Biochemist: The target is a BspA family leucine-rich repeat surface protein from Campylobacter.

Target sequence: MYKVKNKNELMKLVHNERIPLRDIDVSLIEDFSFVFYCSTRKDFLGIERWDVSKAKDMSYMFFNCVKFNHSLLHCKTSNVIRMAHCFENCHAYEHNVASWDVQNVITMAYLFHNCKNFHHELDEWNIQRDCNTDKMFGNRGIDKLYAVKGVELK

Starting nanobody, numbered sequentially: EVQLLESGGGEVQPGGSLRLSCAASGFTLSDYVSSWYRQAPGKQREWVSVIFTTGLTNYAESVKGRFTISRDNAKNTLYLQMSSLRAEDTAVYYCAKIDRGPYGDRLYWGQGTLVTVKP

Backbone model:
Amino acid sequence: MYKVKNKNELMKLVHNERIPLRDIDVSLIEDFSFVFYCSTRKDFLGIERWDVSKAKDMSYMFFNCVKFNHSLLHCKTSNVIRMAHCFENCHAYEHNVASWDVQNVITMAYLFHNCKNFHHELDEWNIQRDCNTDKMFGNRGIDKLYAVKGVELK
Amino acid sequence: EVQLLESGGGEVQPGGSLRLSCAASGFTLSDYVSSWYRQAPGKQREWVSVIFTTGLTNYAESVKGRFTISRDNAKNTLYLQMSSLRAEDTAVYYCAKIDRGPYGDRLYWGQGTLVTVKP
């Protein structure tokens, strides 16, 4: 079990694909930006056990993780400020995140851009009026933007 | 003023090597996630390689083992060493940095350098 103290330690551990993600304790980490950016991992088994309750920045966390498809429904996201591009180009991602608390998020730009299999309604998300949602759903099913309260089509 | 200037492209035979350079000005390159992308004629731009602020690197499967990204902090320059080049590597190569903002991020691009691998 590796208890990481900062983002640099976390980045080094996740870069080593021989270390199971379940063996990494991330409970102290606030900055998850770019952690799996363009990752070539074959799977992300163990990620569902990560305690991300202190996370403030999830920007680009799974950018271009084309095969990523693990449930993140357990994640406590109330401290998250930025999640722009977090699932951009996650072609296989189909898990619901409607339970996420997004009231403090100021940007969701490109959040589900090219998420070809993501079909969930997010109408319970309390999105700040000034939150940047540019290209949040930039794929097929663009009229799904009407299912997210407070998100204007762009 | 932020600039990224790519150089080192040219014609090469299959199996050959080239080193691309990207001179950065107006910012400190090592403070940013930096990457190479490429665009073949008539195709969408695709990611090639990344170097993180930690110095860790990652590569697209199509170039892994043949290309090496690196950074010279004293020269503020990003490099892409390309070897075992193939015809499908023919493209305009761009260096990019991720320009972080509080409300969103954008890739900032150079003008590109053309690499042509003869059939």
């Amino acid at each position: 079990m590796y208890k990481v103290k900062n983002k640099n330690e976390l980045m080094k551990l996740v870069h080593n694909e021989r270390i199971p993600l379940r063996d990494i304790d991330v409970s102290l980490i606030e900055d998850f930006s770019f952690v799996f950016y363009c990752s070539t991992r074959k799977d992300f088994l163990g990620i569902e056990r990560w305690d991300v309750s202190k996370a403030k920045d999830m920007s680009y966390m799974f950018f271009n993780c084309v095969k990523f498809n693990h449930s993140l429904l357990h994640c406590k996201t109330s401290n998250v400020i930025r999640m722009a591009h977090c699932f951009e180009n996650c072609h296989a991602y189909e898990h619901n995140v409607a339970s996420w608390d997004v009231q403090n998020v100021i940007t969701m730009a490109y959040l589900f851009h090219n998420c070809k299999n993501f079909h969930h309604e997010l109408d319970e998300w309390n999105i700040q009026r000034d939150c940047n949602t540019d290209k949040m759903f930039g794929n097929r099913g663009i009229d799904k933007l009407y299912a997210v309260k407070g998100v204007e089509l762009k | 003023e932020v600039q990224l200037l790519e150089s080192g492209g040219g014609e090469v035979q299959p199996g050959g090597s080239l080193r691309l350079s990207c001179a950065a000005s107006g910012f400190t390159l090592s403070d940013y996630v930096s990457s190479w992308y490429r665009q073949a004629p008539g195709k969408q731009r695709e990611w090639v390689s990344v170097i993180f602020t930690t110095g860790l690197t990652n590569y697209a499967e199509s170039v892994k083992g043949r290309f090496t990204i690196s950074r010279d902090n004293a020269k503020n320059t990003l490099y892409l060493q390309m070897s075992s080049l193939r015809a499908e590597d023919t493209a305009v190569y761009y260096c990019a940095k991720i320009d972080r903002g509080p409300y969103g991020d954008r890739l900032y691009w150079g003008q590109g350098t053309l690499v042509t691998v003869k059939p």

Structural biologist: All the structures and binding changes discussed here are computed predictions, not laboratory measurements.

Biochemist: What does F52E/P102S do to the binder?

Structural biologist: F52, in CDR2, rests against target M11 and Y37, while P102, in CDR3, grazes target R82, I106 and T107. The variant underperforms in silico, and the model cannot place it reliably. A charge on that nonpolar patch may be costly, though either mutation could be responsible.

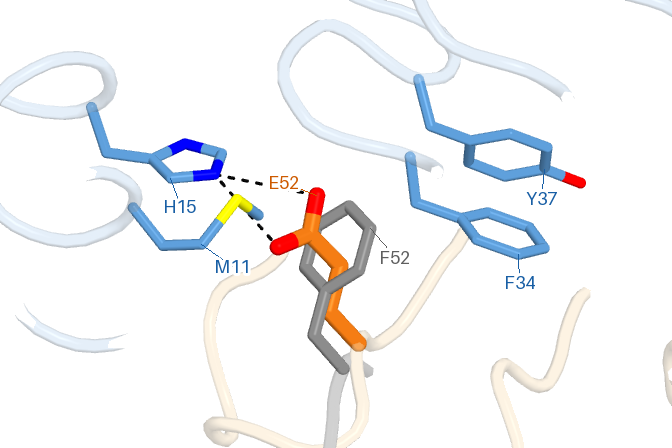
F52E beside target M11, H15, F34 and Y37, with the old side chain gray, the new one orange and target residues blue. The close-ups each come from a single predicted structure, whose polar contacts are dashed; only those that persist from model to model count as bonds in the text.

Biochemist: What about P102A alone?

Structural biologist: Replacing that lightly touching proline leaves predicted binding about the same, so the parent sequence stays. The alanine's backbone hydrogen-bonds to target R82, and the proline ring seems dispensable.

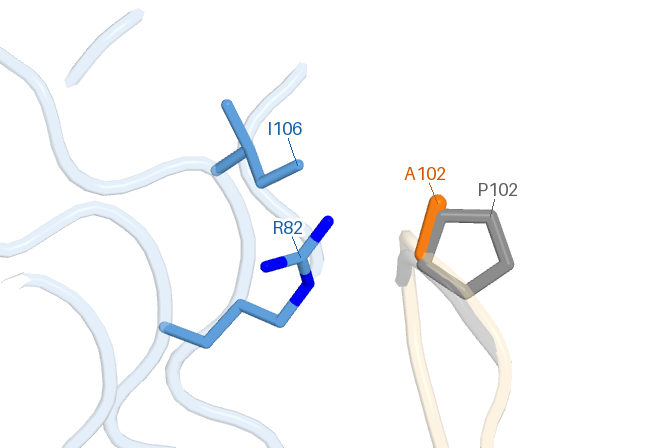
P102A near target R82 and I106.

Biochemist: And F52P?

Structural biologist: This removes the ring lying against target M11 and Y37. By the model, the variant is less likely to bind, and again no reliable pose emerges. Losing the aromatic surface could explain both results at this position, and proline may also distort the backbone.

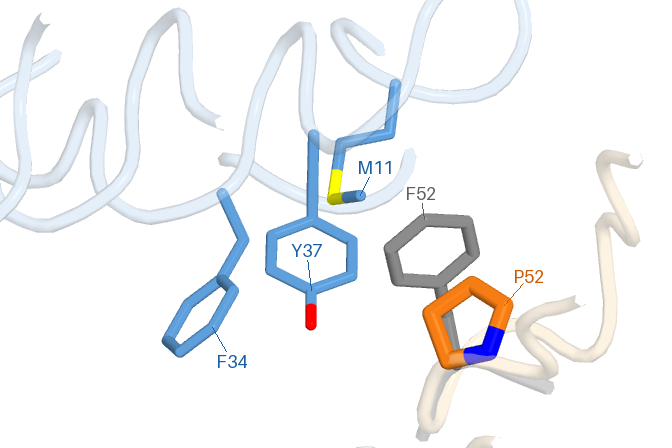
F52P with target M11, F34 and Y37.

Biochemist: How does T54V/Y103R fare?

Structural biologist: T54, in CDR2, just brushes target N8. Y103, in CDR3, contacts target I106 and makes backbone hydrogen bonds to T107 and N132. The pair outperforms in silico and becomes the parent sequence. Valine settles against N8, while arginine keeps the tyrosine's contacts, forms a salt bridge with target D130 and hydrogen-bonds to its backbone. The gain could come from packing, charge pairing or both.

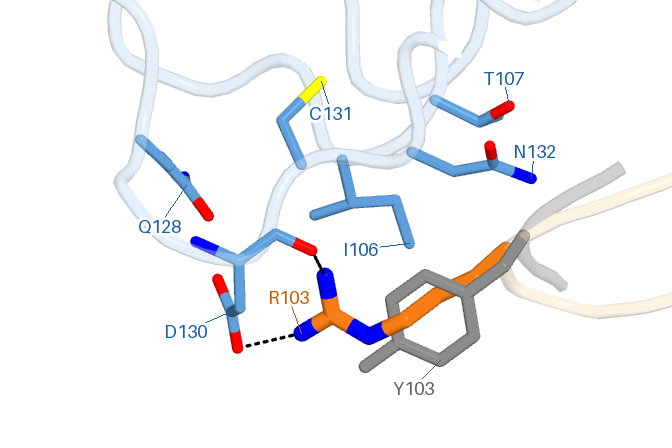
Y103R among target I106, T107, D130 and N132.

Biochemist: What happens with L107H?

Structural biologist: The CDR3 leucine has no stable contact with the target. With histidine, the design is more likely to bind, by the model, and the mutation is kept. The ring lies against target Y60 and F63, which probably suit a flat side chain. Elsewhere, binder S35 gains a hydrogen bond to target Y37, and binder R100 forms a salt bridge with target D31 while approaching the similarly charged K7.

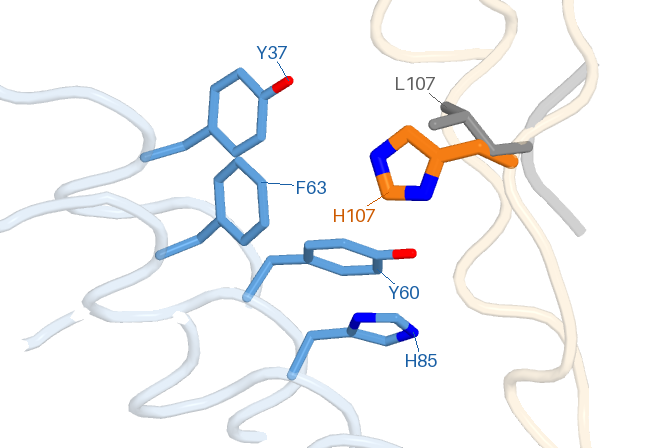
L107H with target Y37, Y60, F63 and H85.

Biochemist: And I98Y/R103K, both in CDR3?

Structural biologist: I98 sits against target F34, Y37 and Y60, and R103 hydrogen-bonds with target T107, D130 and N132. This variant underperforms the parent sequence in silico. Tyrosine keeps the packing and adds a hydrogen bond to target Y37, while lysine retains the T107 and N132 bonds and meets D130 through a salt bridge. Binder H107 gains a hydrogen bond to target Y60 but leaves F63. The bulkier tyrosine might be crowding it, but the two mutations cannot be separated.

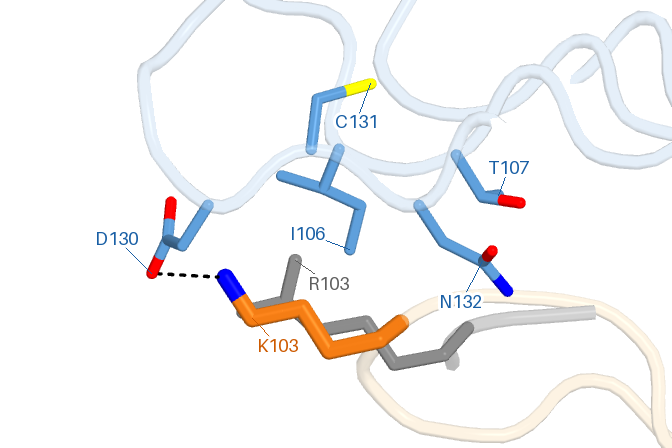
R103K near target I106, T107, D130 and N132.

Biochemist: What does V54N do?

Structural biologist: The valine leans on target N8, and its replacement performs about equally in silico, so valine stays. Asparagine hydrogen-bonds to N8 instead, while binder R100 loses its bridge to target D31. Position 54 appears to accept polar or nonpolar contact.

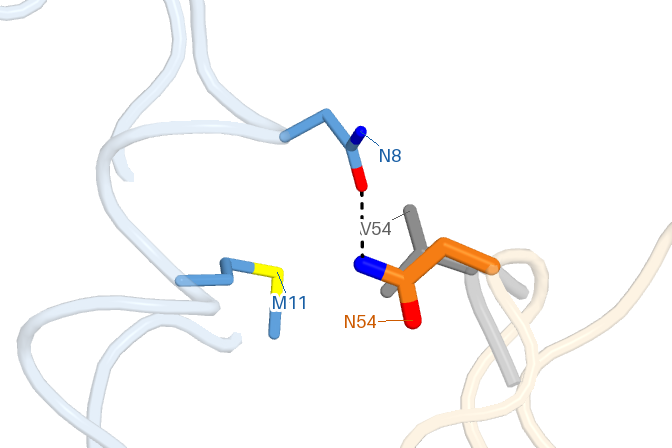
V54N beside target N8 and M11.

Biochemist: How about H107F?

Structural biologist: Histidine touches both Y60 and F63 on the target. The model rates the variant less likely to bind. Phenylalanine holds only Y60, and the hydrogen bond from binder S35 to target Y37 disappears. An aromatic ring alone seems insufficient, so histidine's smaller size or polarity may matter.

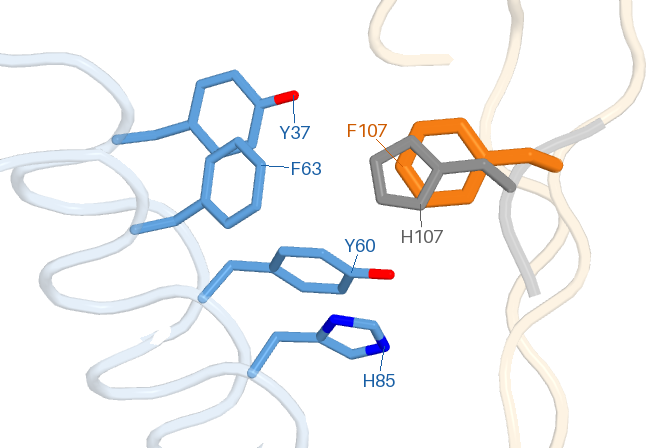
H107F among target Y37, Y60, F63 and H85.

Biochemist: What comes of F52Y/R103L?

Structural biologist: In the parent sequence, F52 contacts target M11, F34 and Y37, and R103 bonds with target T107, D130 and N132. The result is roughly a tie in silico, and neither mutation is kept. Tyrosine loses F34 but stays against M11 and Y37, hydrogen-bonding to the latter's backbone. Leucine only skims N132. Position 52 seems to tolerate another aromatic ring, and the arginine's bonds are either dispensable or offset by new ones, including one from binder T57's backbone to target H15.

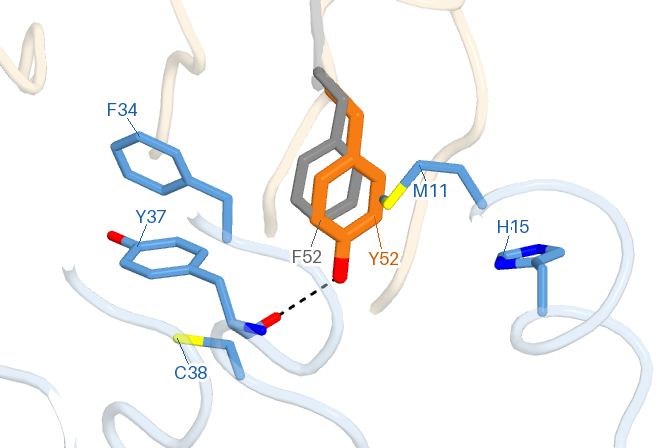
F52Y with target M11, H15, F34, Y37 and C38.

Biochemist: And H107V?

Structural biologist: Giving up the ring that lies against target Y60 and F63 yields a variant that underperforms in silico. Valine scarcely reaches Y60, and the binder's framework Y37 loses its hydrogen bond to the target's Y37. The short, branched side chain probably cannot span this site.

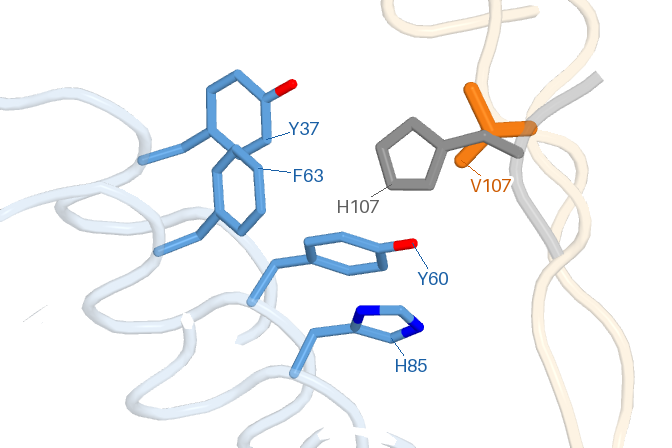
H107V near target Y37, Y60, F63 and H85.

Biochemist: What about R100L, in CDR3?

Structural biologist: Arginine forms salt bridges with target D31 and D57, hydrogen-bonds to S33 and rests on F34, with the target's positive K7 nearby. The variant is about as likely to bind, by the model, so arginine remains. Leucine nestles against target F34, S59 and Y60, and binder D105 gains hydrogen bonds to target Y60 and H85. These contacts, with relief from charge repulsion, may balance the lost bridges.

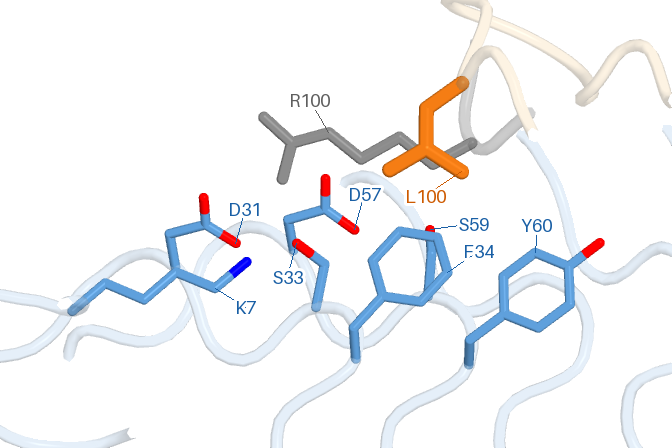
R100L amid target K7, D31, F34, D57, S59 and Y60.

Biochemist: How does L56Q compare?

Structural biologist: This CDR2 leucine lies along M11, K12 and H15 on a target helix. In silico, glutamine underperforms it. Only the K12 contact survives, suggesting that a polar amide covers this helical face less well than a hydrophobic side chain.

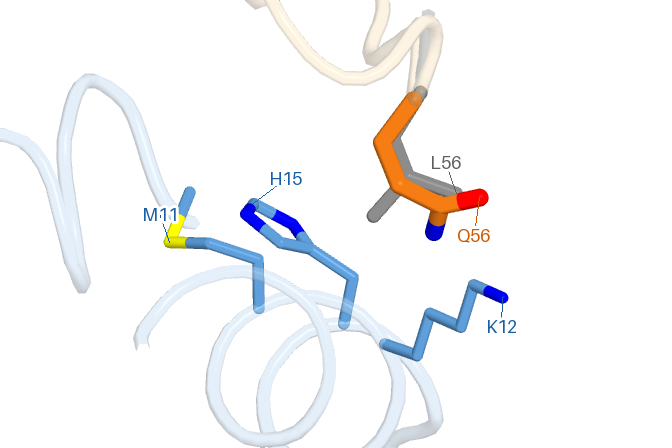
L56Q beside target M11, K12 and H15.

Biochemist: What happens with R106G?

Structural biologist: R106, in CDR3, makes no lasting contact with the target. The variant outperforms in silico and takes over as the parent sequence. Glycine's backbone hydrogen-bonds to target Y60, perhaps because removing the side chain lets the loop bend closer.

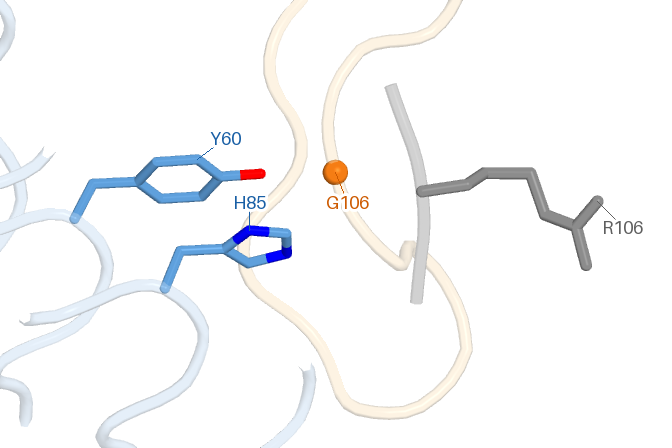
R106G with target Y60 and H85.

Biochemist: And V33Y/H107E?

Structural biologist: V33, in CDR1, touches target F34, while H107 now contacts target Y37 and F63 and hydrogen-bonds to that tyrosine. By the model, this variant is far less likely to bind. The new tyrosine still meets F34, but glutamate shifts to target Y60, packing and hydrogen-bonding there, and binder G106 loses its own bond to Y60. A carboxylate may be poorly suited to this aromatic patch, though bulk at position 33 could contribute too.

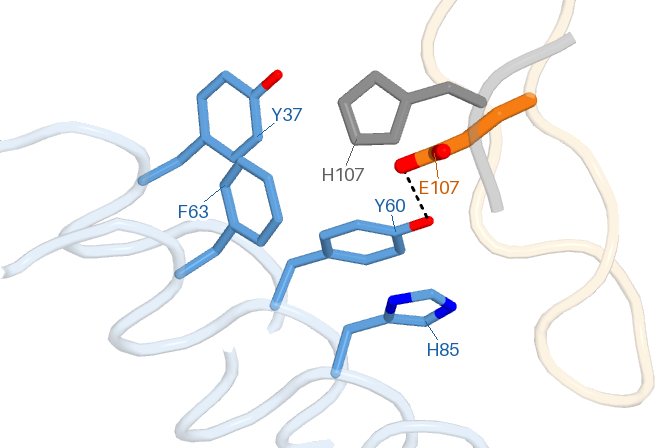
H107E among target Y37, Y60, F63 and H85.

Biochemist: What does V33M do on its own?

Structural biologist: It replaces the valine resting on target F34, and it underperforms in silico. Methionine reaches both F34 and Y37 on the target, and binder R103 gains contacts with target I106, so the contacts do not readily explain the drop.

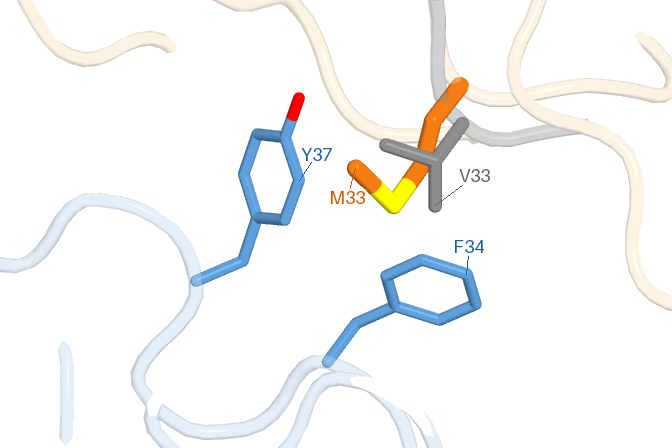
V33M beside target F34 and Y37.

Biochemist: Which design comes out best overall?

Structural biologist: The one carrying T54V/Y103R/R106G/L107H. It far outperforms the starting nanobody in silico, and its interface is predicted with confidence.

Final sequence: EVQLLESGGGEVQPGGSLRLSCAASGFTLSDYVSSWYRQAPGKQREWVSVIFTVGLTNYAESVKGRFTISRDNAKNTLYLQMSSLRAEDTAVYYCAKIDRGPRGDGHYWGQGTLVTVKP

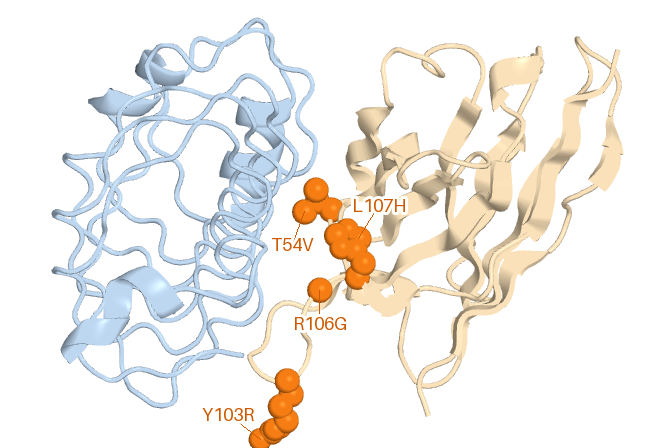
The whole final complex, with the target pale blue, the binder pale orange and side chains that differ from the start as orange spheres.

Biochemist: So what does this target want from a binder?

Structural biologist: The predictions favor a close fit around the target's aromatic F34, Y37, Y60 and F63. On the binder, that means an aromatic ring at 52, a compact valine at 33 and histidine at 107, with isoleucine at 98 contacting the same cluster. Glycine at 106 is favored too, its backbone joining that of binder D99 in bonding to target Y60, while binder S35 and Y37 hydrogen-bond to target Y37. Beside this cluster, a hydrophobic leucine at 56 suits the target helix.

Binder positions 54, 100 and 102 look more permissive, and salt bridges seem optional. Although R103 arrives in a favorable pair, it is not among the final design's main contacts.

The predictions argue against proline at 52, glutamine at 56, methionine at 33, and phenylalanine or valine at 107. Glutamate at 52 or 107 and tyrosine at 33 or 98 are also suspect, though each appears only alongside another mutation. Adding contacts does not by itself improve predicted binding.